Engineer: The target is the DNA repair protein RadC from Bacillota, possibly a single domain of it: MNQTVASPRELFLEALRCEAVSVLMIHNHPSGDPTPSRQDILTTKRMKEAGEFLGIPLCDHIIIGDQTYLSFREEHMM

The starting minibinder is: MSALERILQRVLDRKMPDYTPEQRRAIARQLAAAMRGEPVEPVDFSAGILRIPGGVLPVIPRRPRRRAR

Predicted starting complex, target first:
């Protein structure tokens, strides 16, 4: 299992406990390449949809590579 | 500050402008520790203790606005 992906249930339980207004996802690719995998894309879509339903939107998803990052929002992938 | 902390700081500066620079630095340190598999200390924001699960960060509500400041 990818150590950098939390389930929607775990993420939003914590968001609700903190009374968060939105959620920012950040994880790293140890390879150094921040290019999203297919699973990263599917997970982002699922988390975005769950956040919309719960009123705690996913504001961005950031993938950290070697001295660089990719933002789903900045790249228009969400 | 490590290279990982530096890039996380840069991201947080862009994505979480409502926190102070000190708060963003604390979050960046916790995220970096989590990404390295190190123990993560809770970050205390006004209403409680925040744990940062698996590289996911709940955006914490801004403190209530003060009157017309």
């Amino acid at each position: 299992m990818n150590q950098t992906v939390a389930s929607p249930r775990e993420l939003f339980l914590e968001a609700l406990r903190c009374e968060a207004v939105s959620v920012l996802m950040i994880h790293n690719h140890p390879s150094g390449d921040p290019t999203p995998s297919r699973q990263d894309i599917l997970t982002t879509k699922r988390m975005k949809e769950a956040g919309e339903f719960l009123g705690i939107p996913l504001c961005d998803h950031i993938i950290i590579g070697d001295q660089t990052y990719l933002s789903f929002r900045e790249e228009h992938m969400m | 500050m490590s290279a990982l902390e530096r890039i996380l700081q840069r991201v947080l500066d862009r994505k979480m402008p409502d926190y102070t620079p000190e708060q963003r630095r604390a979050i960046a340190r916790q995220l970096a520790a989590a990404m390295r598999g190190e123990p993560v200390e809770p970050v205390d924001f006004s209403a409680g203790i925040l744990r940062i699960p698996g590289g996911v960060l709940p955006v914490i509500p801004r403190r209530p606005r003060r009157r017309a400041r």

All structures and binding outcomes here are computed predictions, not measurements.

If the binder carries V59Y, what outcome would you anticipate?

Analyst: Essentially no change in predicted binding. V59, on the binder's second strand, makes backbone hydrogen bonds to target V21 and S22 and packs against S22, V23 and L24. Tyrosine only grazes those last three, and the binder shifts, perhaps compensating. The starting design remains the incumbent.

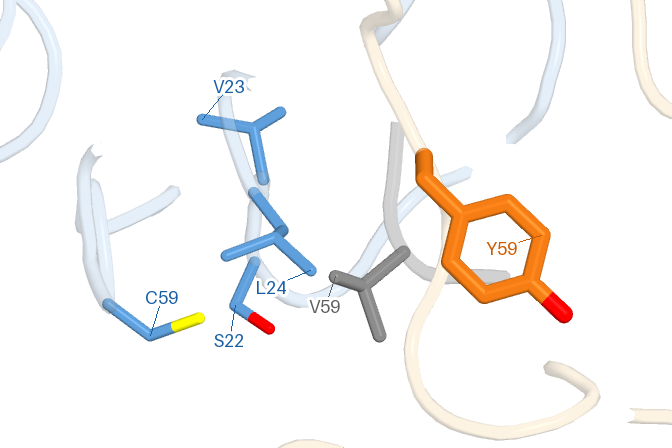
V59Y beside target S22, V23 and L24, with the old side chain gray, the new one orange and target residues blue. Throughout, dashed lines are the polar contacts of just the one model drawn; the text counts only contacts that most of the models share.

Engineer: Do V11I and L50M together weaken the interaction?

Analyst: No, the modelled interaction is essentially unaffected. In the binder's first helix, isoleucine keeps valine's contacts with target I62 and Y69 and adds I64. On its first strand, L50 only brushes target C18, whereas methionine rests on target L11 and E14 in a shifted pose. The extra packing brings no clear benefit, so neither mutation is kept.

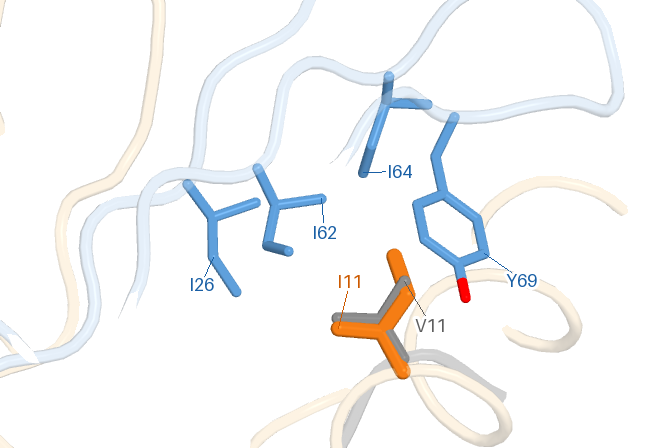
V11I with target I62, I64 and Y69.

Engineer: Is the L8Y, R14M, I60M mutant a weaker or stronger partner?

Analyst: Far weaker, the prediction suggests, and it has no reliable pose. In the incumbent, binder L8 touches target I64, binder R14 bonds to target Y69 and E74, and binder I60 lies against target C18. Crowding at position 8 or losing the salt bridge to E74 could be responsible, but this mutant cannot separate them.

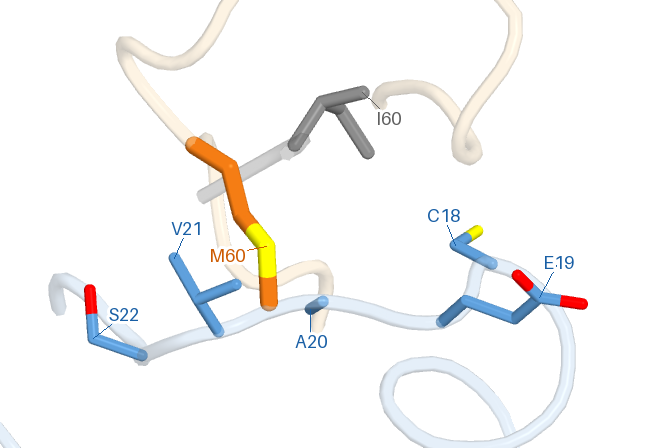
I60M near target C18, V21 and S22, with the mutant laid onto the incumbent's pose.

Engineer: What consequence does L8W have on its own?

Analyst: Predicted binding becomes much weaker, again without a dependable pose. Leucine's spot between the first helix and target I64 probably has too little room for a large, rigid ring. That makes L8Y a plausible culprit in the previous mutant.

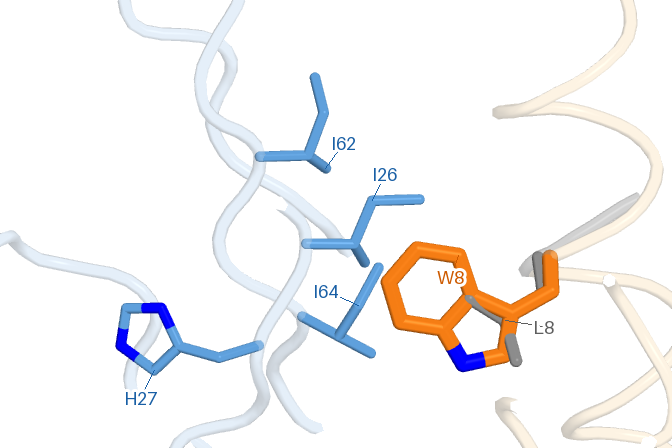
L8W near target I26 and I64, with the mutant laid onto the incumbent's pose.

Engineer: Is V59L with P61N bad news?

Analyst: Neither good nor bad for computed binding. The binder's second strand slides: L59 pairs its backbone with target L24 instead of V21 and S22. Binder N61, which has the backbone NH that proline lacks, bonds to target S22 where P61 touched V21. One pairing seems to substitute for another, and the incumbent stands.

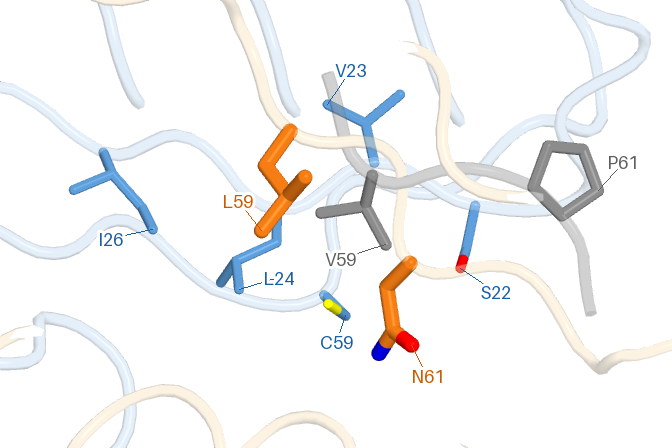
V59L and P61N with target S22, V23 and L24, the old binder laid onto the new pose.

Engineer: What's the outcome of A47P, P58L and I60L?

Analyst: A predicted improvement, giving a new incumbent. Binder P58 only skims the target, while L58 packs on target L24 and hydrogen-bonds to its backbone. Binder position 60 trades contact with target C18 for backbone bonds to V21 and S22. Loop position 47 has no lasting contact either way. In the shifted pose, binder L50 also settles on target L11 and E14. Removing a proline from the pairing strand plausibly helps, though no mutation is isolated.

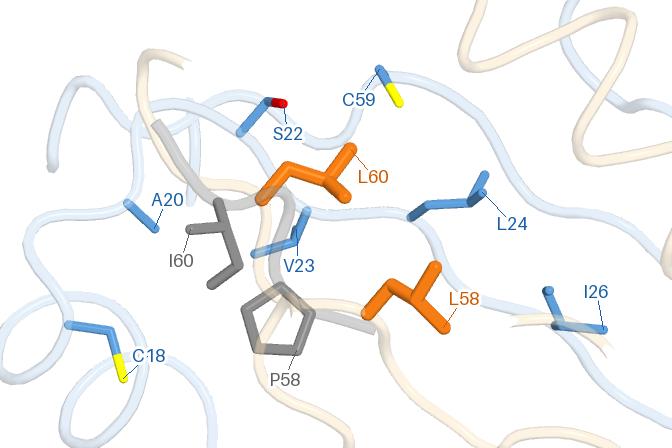
I60L and P58L with target C18, S22, V23 and L24.

Engineer: What would you expect from R10S, R14G and R51F?

Analyst: A decline in predicted binding. In the first helix, R10 loses its light touch on target Q67 and Y69, and R14 its salt bridge to target E74. Glycine also tends to destabilize helices. Binder position 51 grazes target V5 either way, while binder I52 and P53 let go of target H27. The blame could be shared.

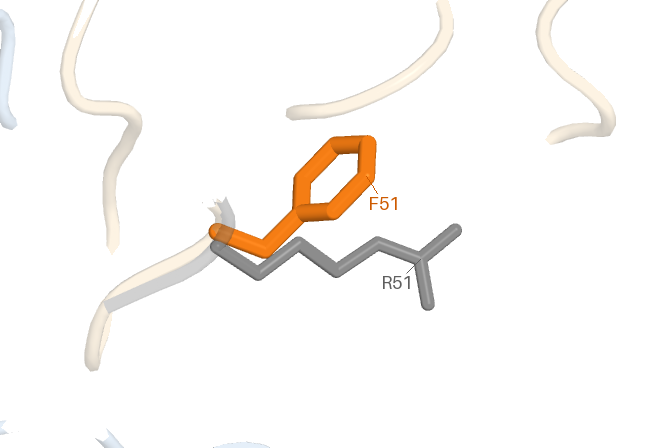
R51F, with no target residue close enough to be drawn.

Engineer: Do V11T, L50M and P53M weaken the interaction?

Analyst: Yes, the model has it weakening. The more polar threonine keeps target I62 but loses Y69. Binder M50 leaves target L11 and E14, and loop residue 53 swaps a hydrogen bond to target H27 for packing on E14. As the pose shifts, binder I52 loses target L11, M25 and H27, suggesting the first strand is displaced.

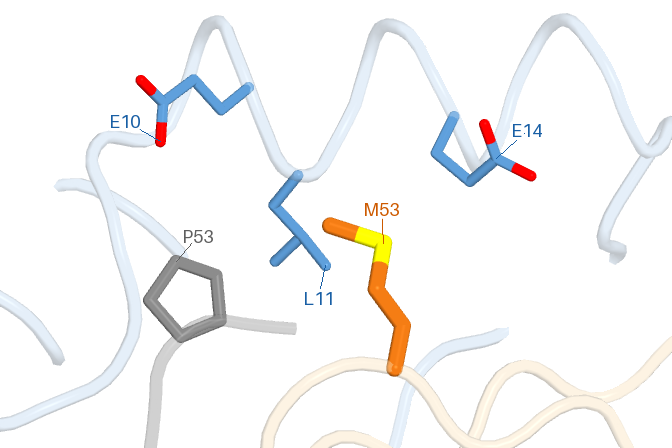
P53M with target E10, L11 and E14, the old binder laid onto the new pose.

Engineer: Is the V40I mutant weaker or stronger?

Analyst: Apparently neither, going by the prediction. Neither side chain at this binder loop position holds a contact with the target, so an extra carbon has little to offer. V40 stays.

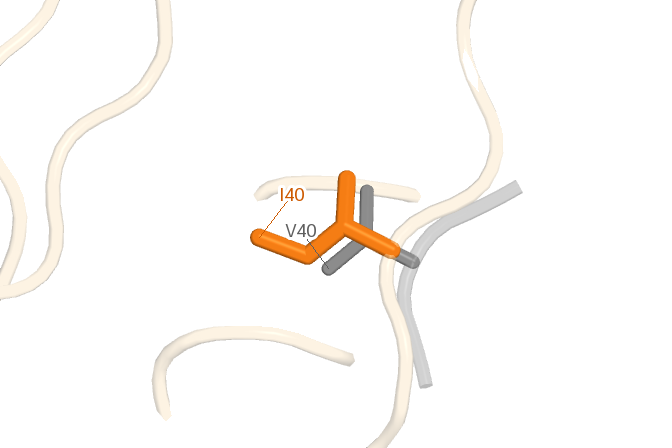
V40I, with no target residue near enough to be shown.

Engineer: What does G48Q do to binding?

Analyst: Predicted binding becomes stronger, and this mutant takes over as incumbent. Glycine, in the loop before the binder's first strand, has no steady contact, whereas glutamine reaches C18 on a target helix. The gain may come from that contact or from a less flexible loop.

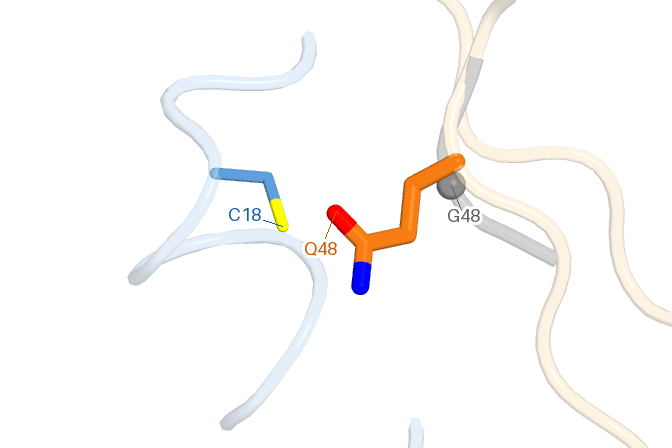
G48Q beside target C18.

Engineer: Is L4W with R10L bad news?

Analyst: Yes, very bad news for modelled binding. Early in the binder's first helix, L4 just brushes target I64, while tryptophan lies against target N28. Binder position 10 loses its faint contact with target Q67, T68 and Y69. The ring may be awkward there, but the contacts don't explain so large a drop.

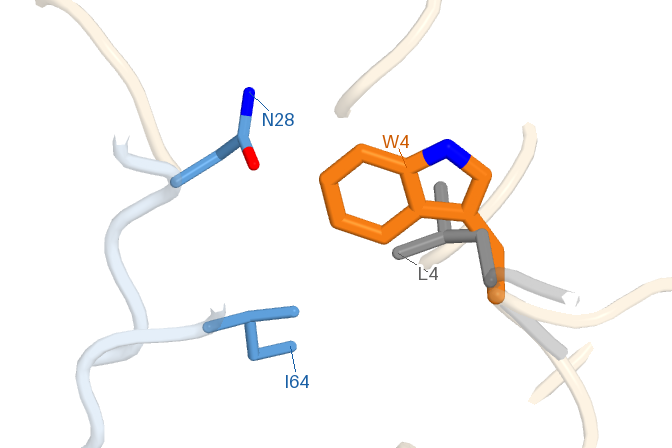
L4W with target N28 and I64.

Engineer: How do R10E, L50Q and L60M turn out?

Analyst: No meaningful shift in predicted binding, so the incumbent holds. Binder E10 packs on target Y69, which arginine only grazes, while binder Q50 loosens leucine's hold on target L11 and E14. Binder M60 preserves the backbone bonds to target V21 and S22 and adds packing on S22. Gains and losses may cancel, and position 10 apparently needs no positive charge.

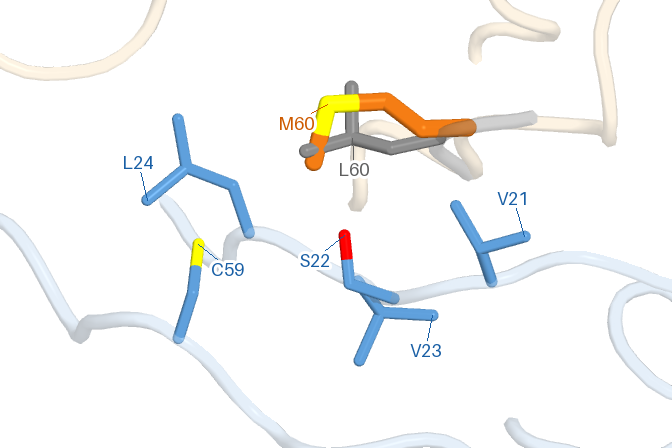
L60M with target V21, S22 and L24.

Engineer: What would you anticipate from L60P?

Analyst: A steep decline in computed binding. Proline cannot donate a backbone hydrogen bond and fits poorly in a strand. The pairing with target V21 and S22 disappears, leaving a glancing touch on S22. Farther away, binder P53 and G54 lose their bonds to target H27 and N28, so this end of the strand probably steadies the whole pairing.

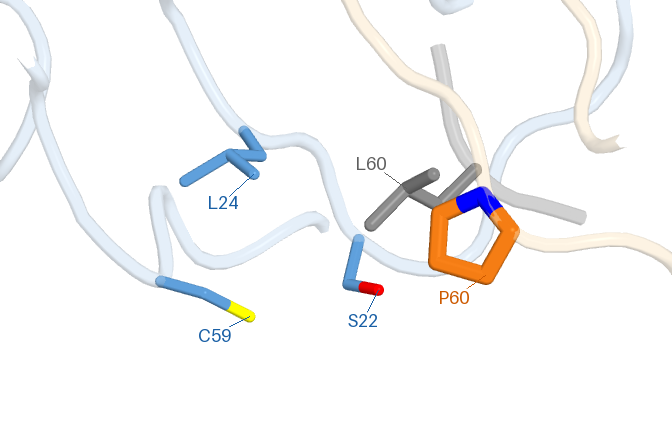
L60P near target S22 and L24.

Engineer: Do I7M, K15Y and I52M weaken the interaction?

Analyst: Yes, it is predicted to weaken. In the first helix, M7 keeps target Q67, T68 and Y69 but loses I64. Binder K15 forms salt bridges with target D60 and E74 and a hydrogen bond with S71. Uncharged tyrosine gives these up for contact with target C59 and a hydrogen bond to D60. On the first strand, M52 retains target M25 but not L11 or H27. Any of these losses could matter.

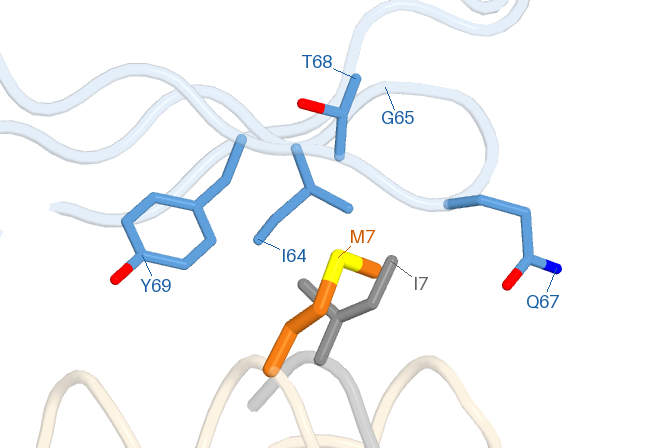
I7M with target I64, Q67, T68 and Y69.

Engineer: Does L8W with M35W make a weaker or stronger partner?

Analyst: A much weaker one, by the prediction. Binder W8 touches target I64 as well as leucine's partner I26, but binder I7 comes off target Y69. In the second helix, W35 keeps target N28 and loses I26. L8W alone fares badly in the starting design, so M35W need not be the cause.

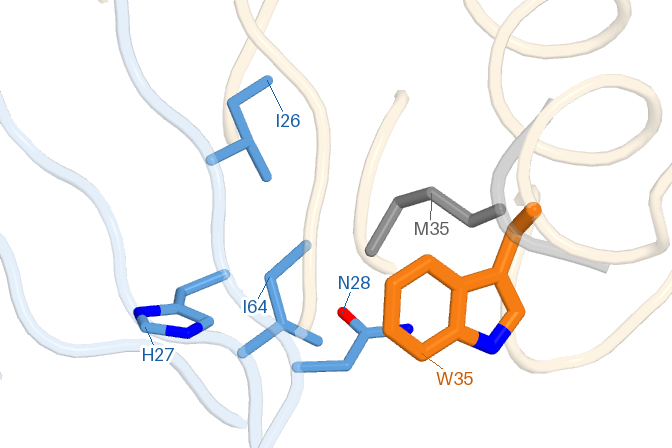
M35W with target I26, N28 and I64.

Engineer: What is the consequence of L4Y and I52L?

Analyst: Modelled binding becomes far weaker. Binder Y4 gains a hydrogen bond to target N28 and firmer contact with I64. Binder L52 keeps target L11 but exchanges M25 and H27 for A6, and neighboring P53 loses its bond to H27. Isoleucine's branching may suit this strand better, although both mutants with an aromatic at position 4 fare badly.

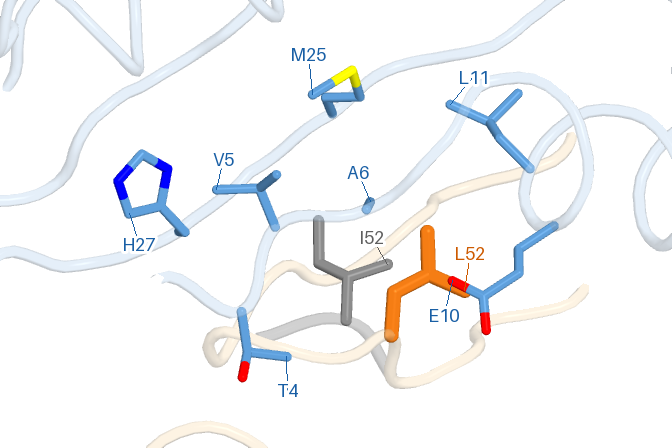
I52L with target A6, L11, M25 and H27.

Engineer: Is I7T with V59L bad news?

Analyst: No, it's good news for predicted binding, and this becomes the incumbent. Binder T7 keeps target I64, T68 and Y69, dropping Q67. Binder V59 touches target A15 and A20, while the longer leucine reaches E14, A15, C18 and V23, between a target helix and strand. That filling may be the benefit, though I7T could contribute. The earlier, neutral mutant containing V59L places this residue differently, against target L24.

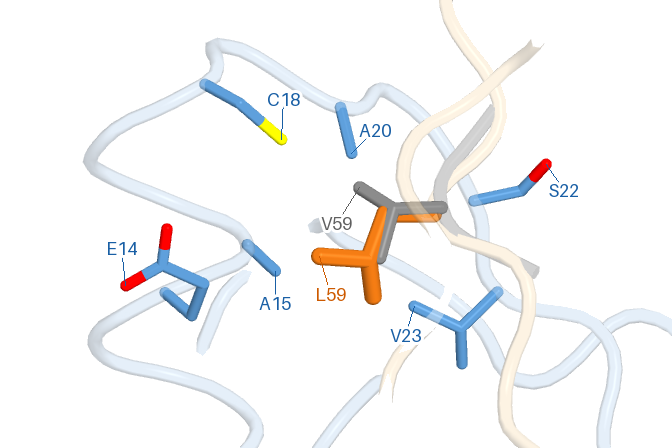
V59L with target E14, A15, C18 and V23.

Engineer: What's the outcome of L4I, P53V and R62Y?

Analyst: A large reduction in predicted binding. Binder I4 sits more firmly on target I64, but V53 abandons proline's contacts with target T4, A6 and H27 for E14. Binder Y62 loses arginine's packing on target V21. The pose shifts and binder L50 comes away, much as in the mutant containing P53M, hinting that proline shapes the turn between the binder's strands.

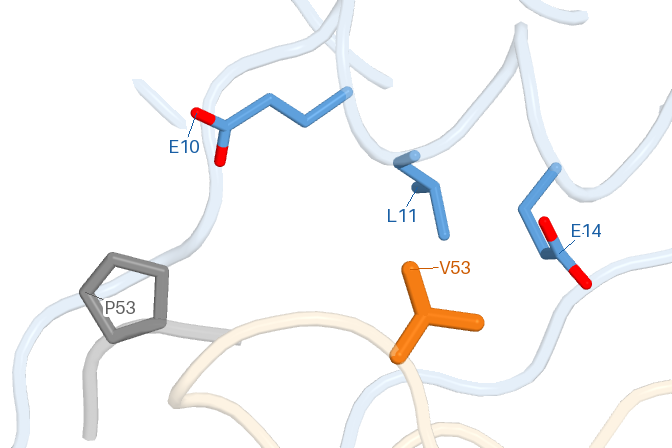
P53V with target E10, L11 and E14, the old binder laid onto the new pose.

Engineer: What would you expect from L50K and L60R?

Analyst: A decline in computed binding. Binder K50 still touches target E14 but loses hydrophobic L11, and binder R51 loses its backbone bond to target V5. Binder R60 keeps the pairing with target V21 and S22. A loosened first strand is a plausible cause, though the arginine is not cleared.

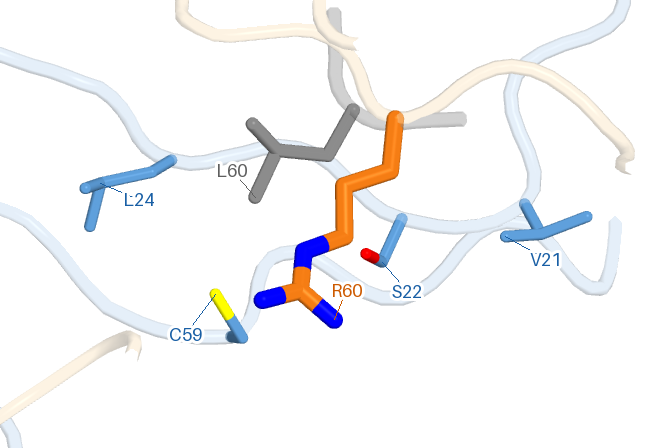
L60R with target V21, S22 and L24.

Engineer: Which design comes out best overall?

Analyst: The one carrying I7T, A47P, G48Q, P58L, V59L and I60L. It has a confidently modelled interface and is predicted to bind far better than the start: MSALERTLQRVLDRKMPDYTPEQRRAIARQLAAAMRGEPVEPVDFSPQILRIPGGVLLLLPRRPRRRAR

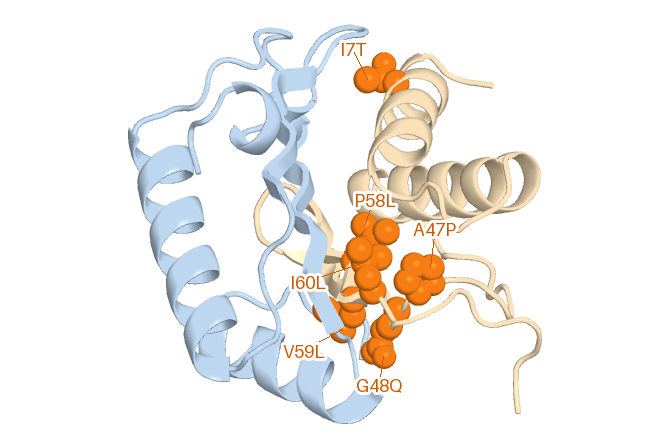
The final complex, target pale blue and binder pale orange, with side chains that differ from the start as orange spheres.

Engineer: So what does this target want from a binder?

Analyst: The predictions favor backbone pairing along the target's V21 to N28 stretch, through binder G54, V56, L58 and L60. Leucine at binder positions 57 and 59, with L50 and I52, covers the surface around target L11, A15, V23 and M25. Binder P53 holds the turn near target H27, and Q48 offers a polar side chain that now hydrogen-bonds to target E14.

In the first helix, they favor modest side chains at 7, 8 and 11 against target I26, I62, I64 and Y69, and positive charges at 14 and 15 facing target D60 and E74.

They disfavor proline at binder position 60 and tryptophan at 8. Less certainly, since those mutations come in groups, they argue against proline at 58, aromatics at 4, and replacing I52 or P53.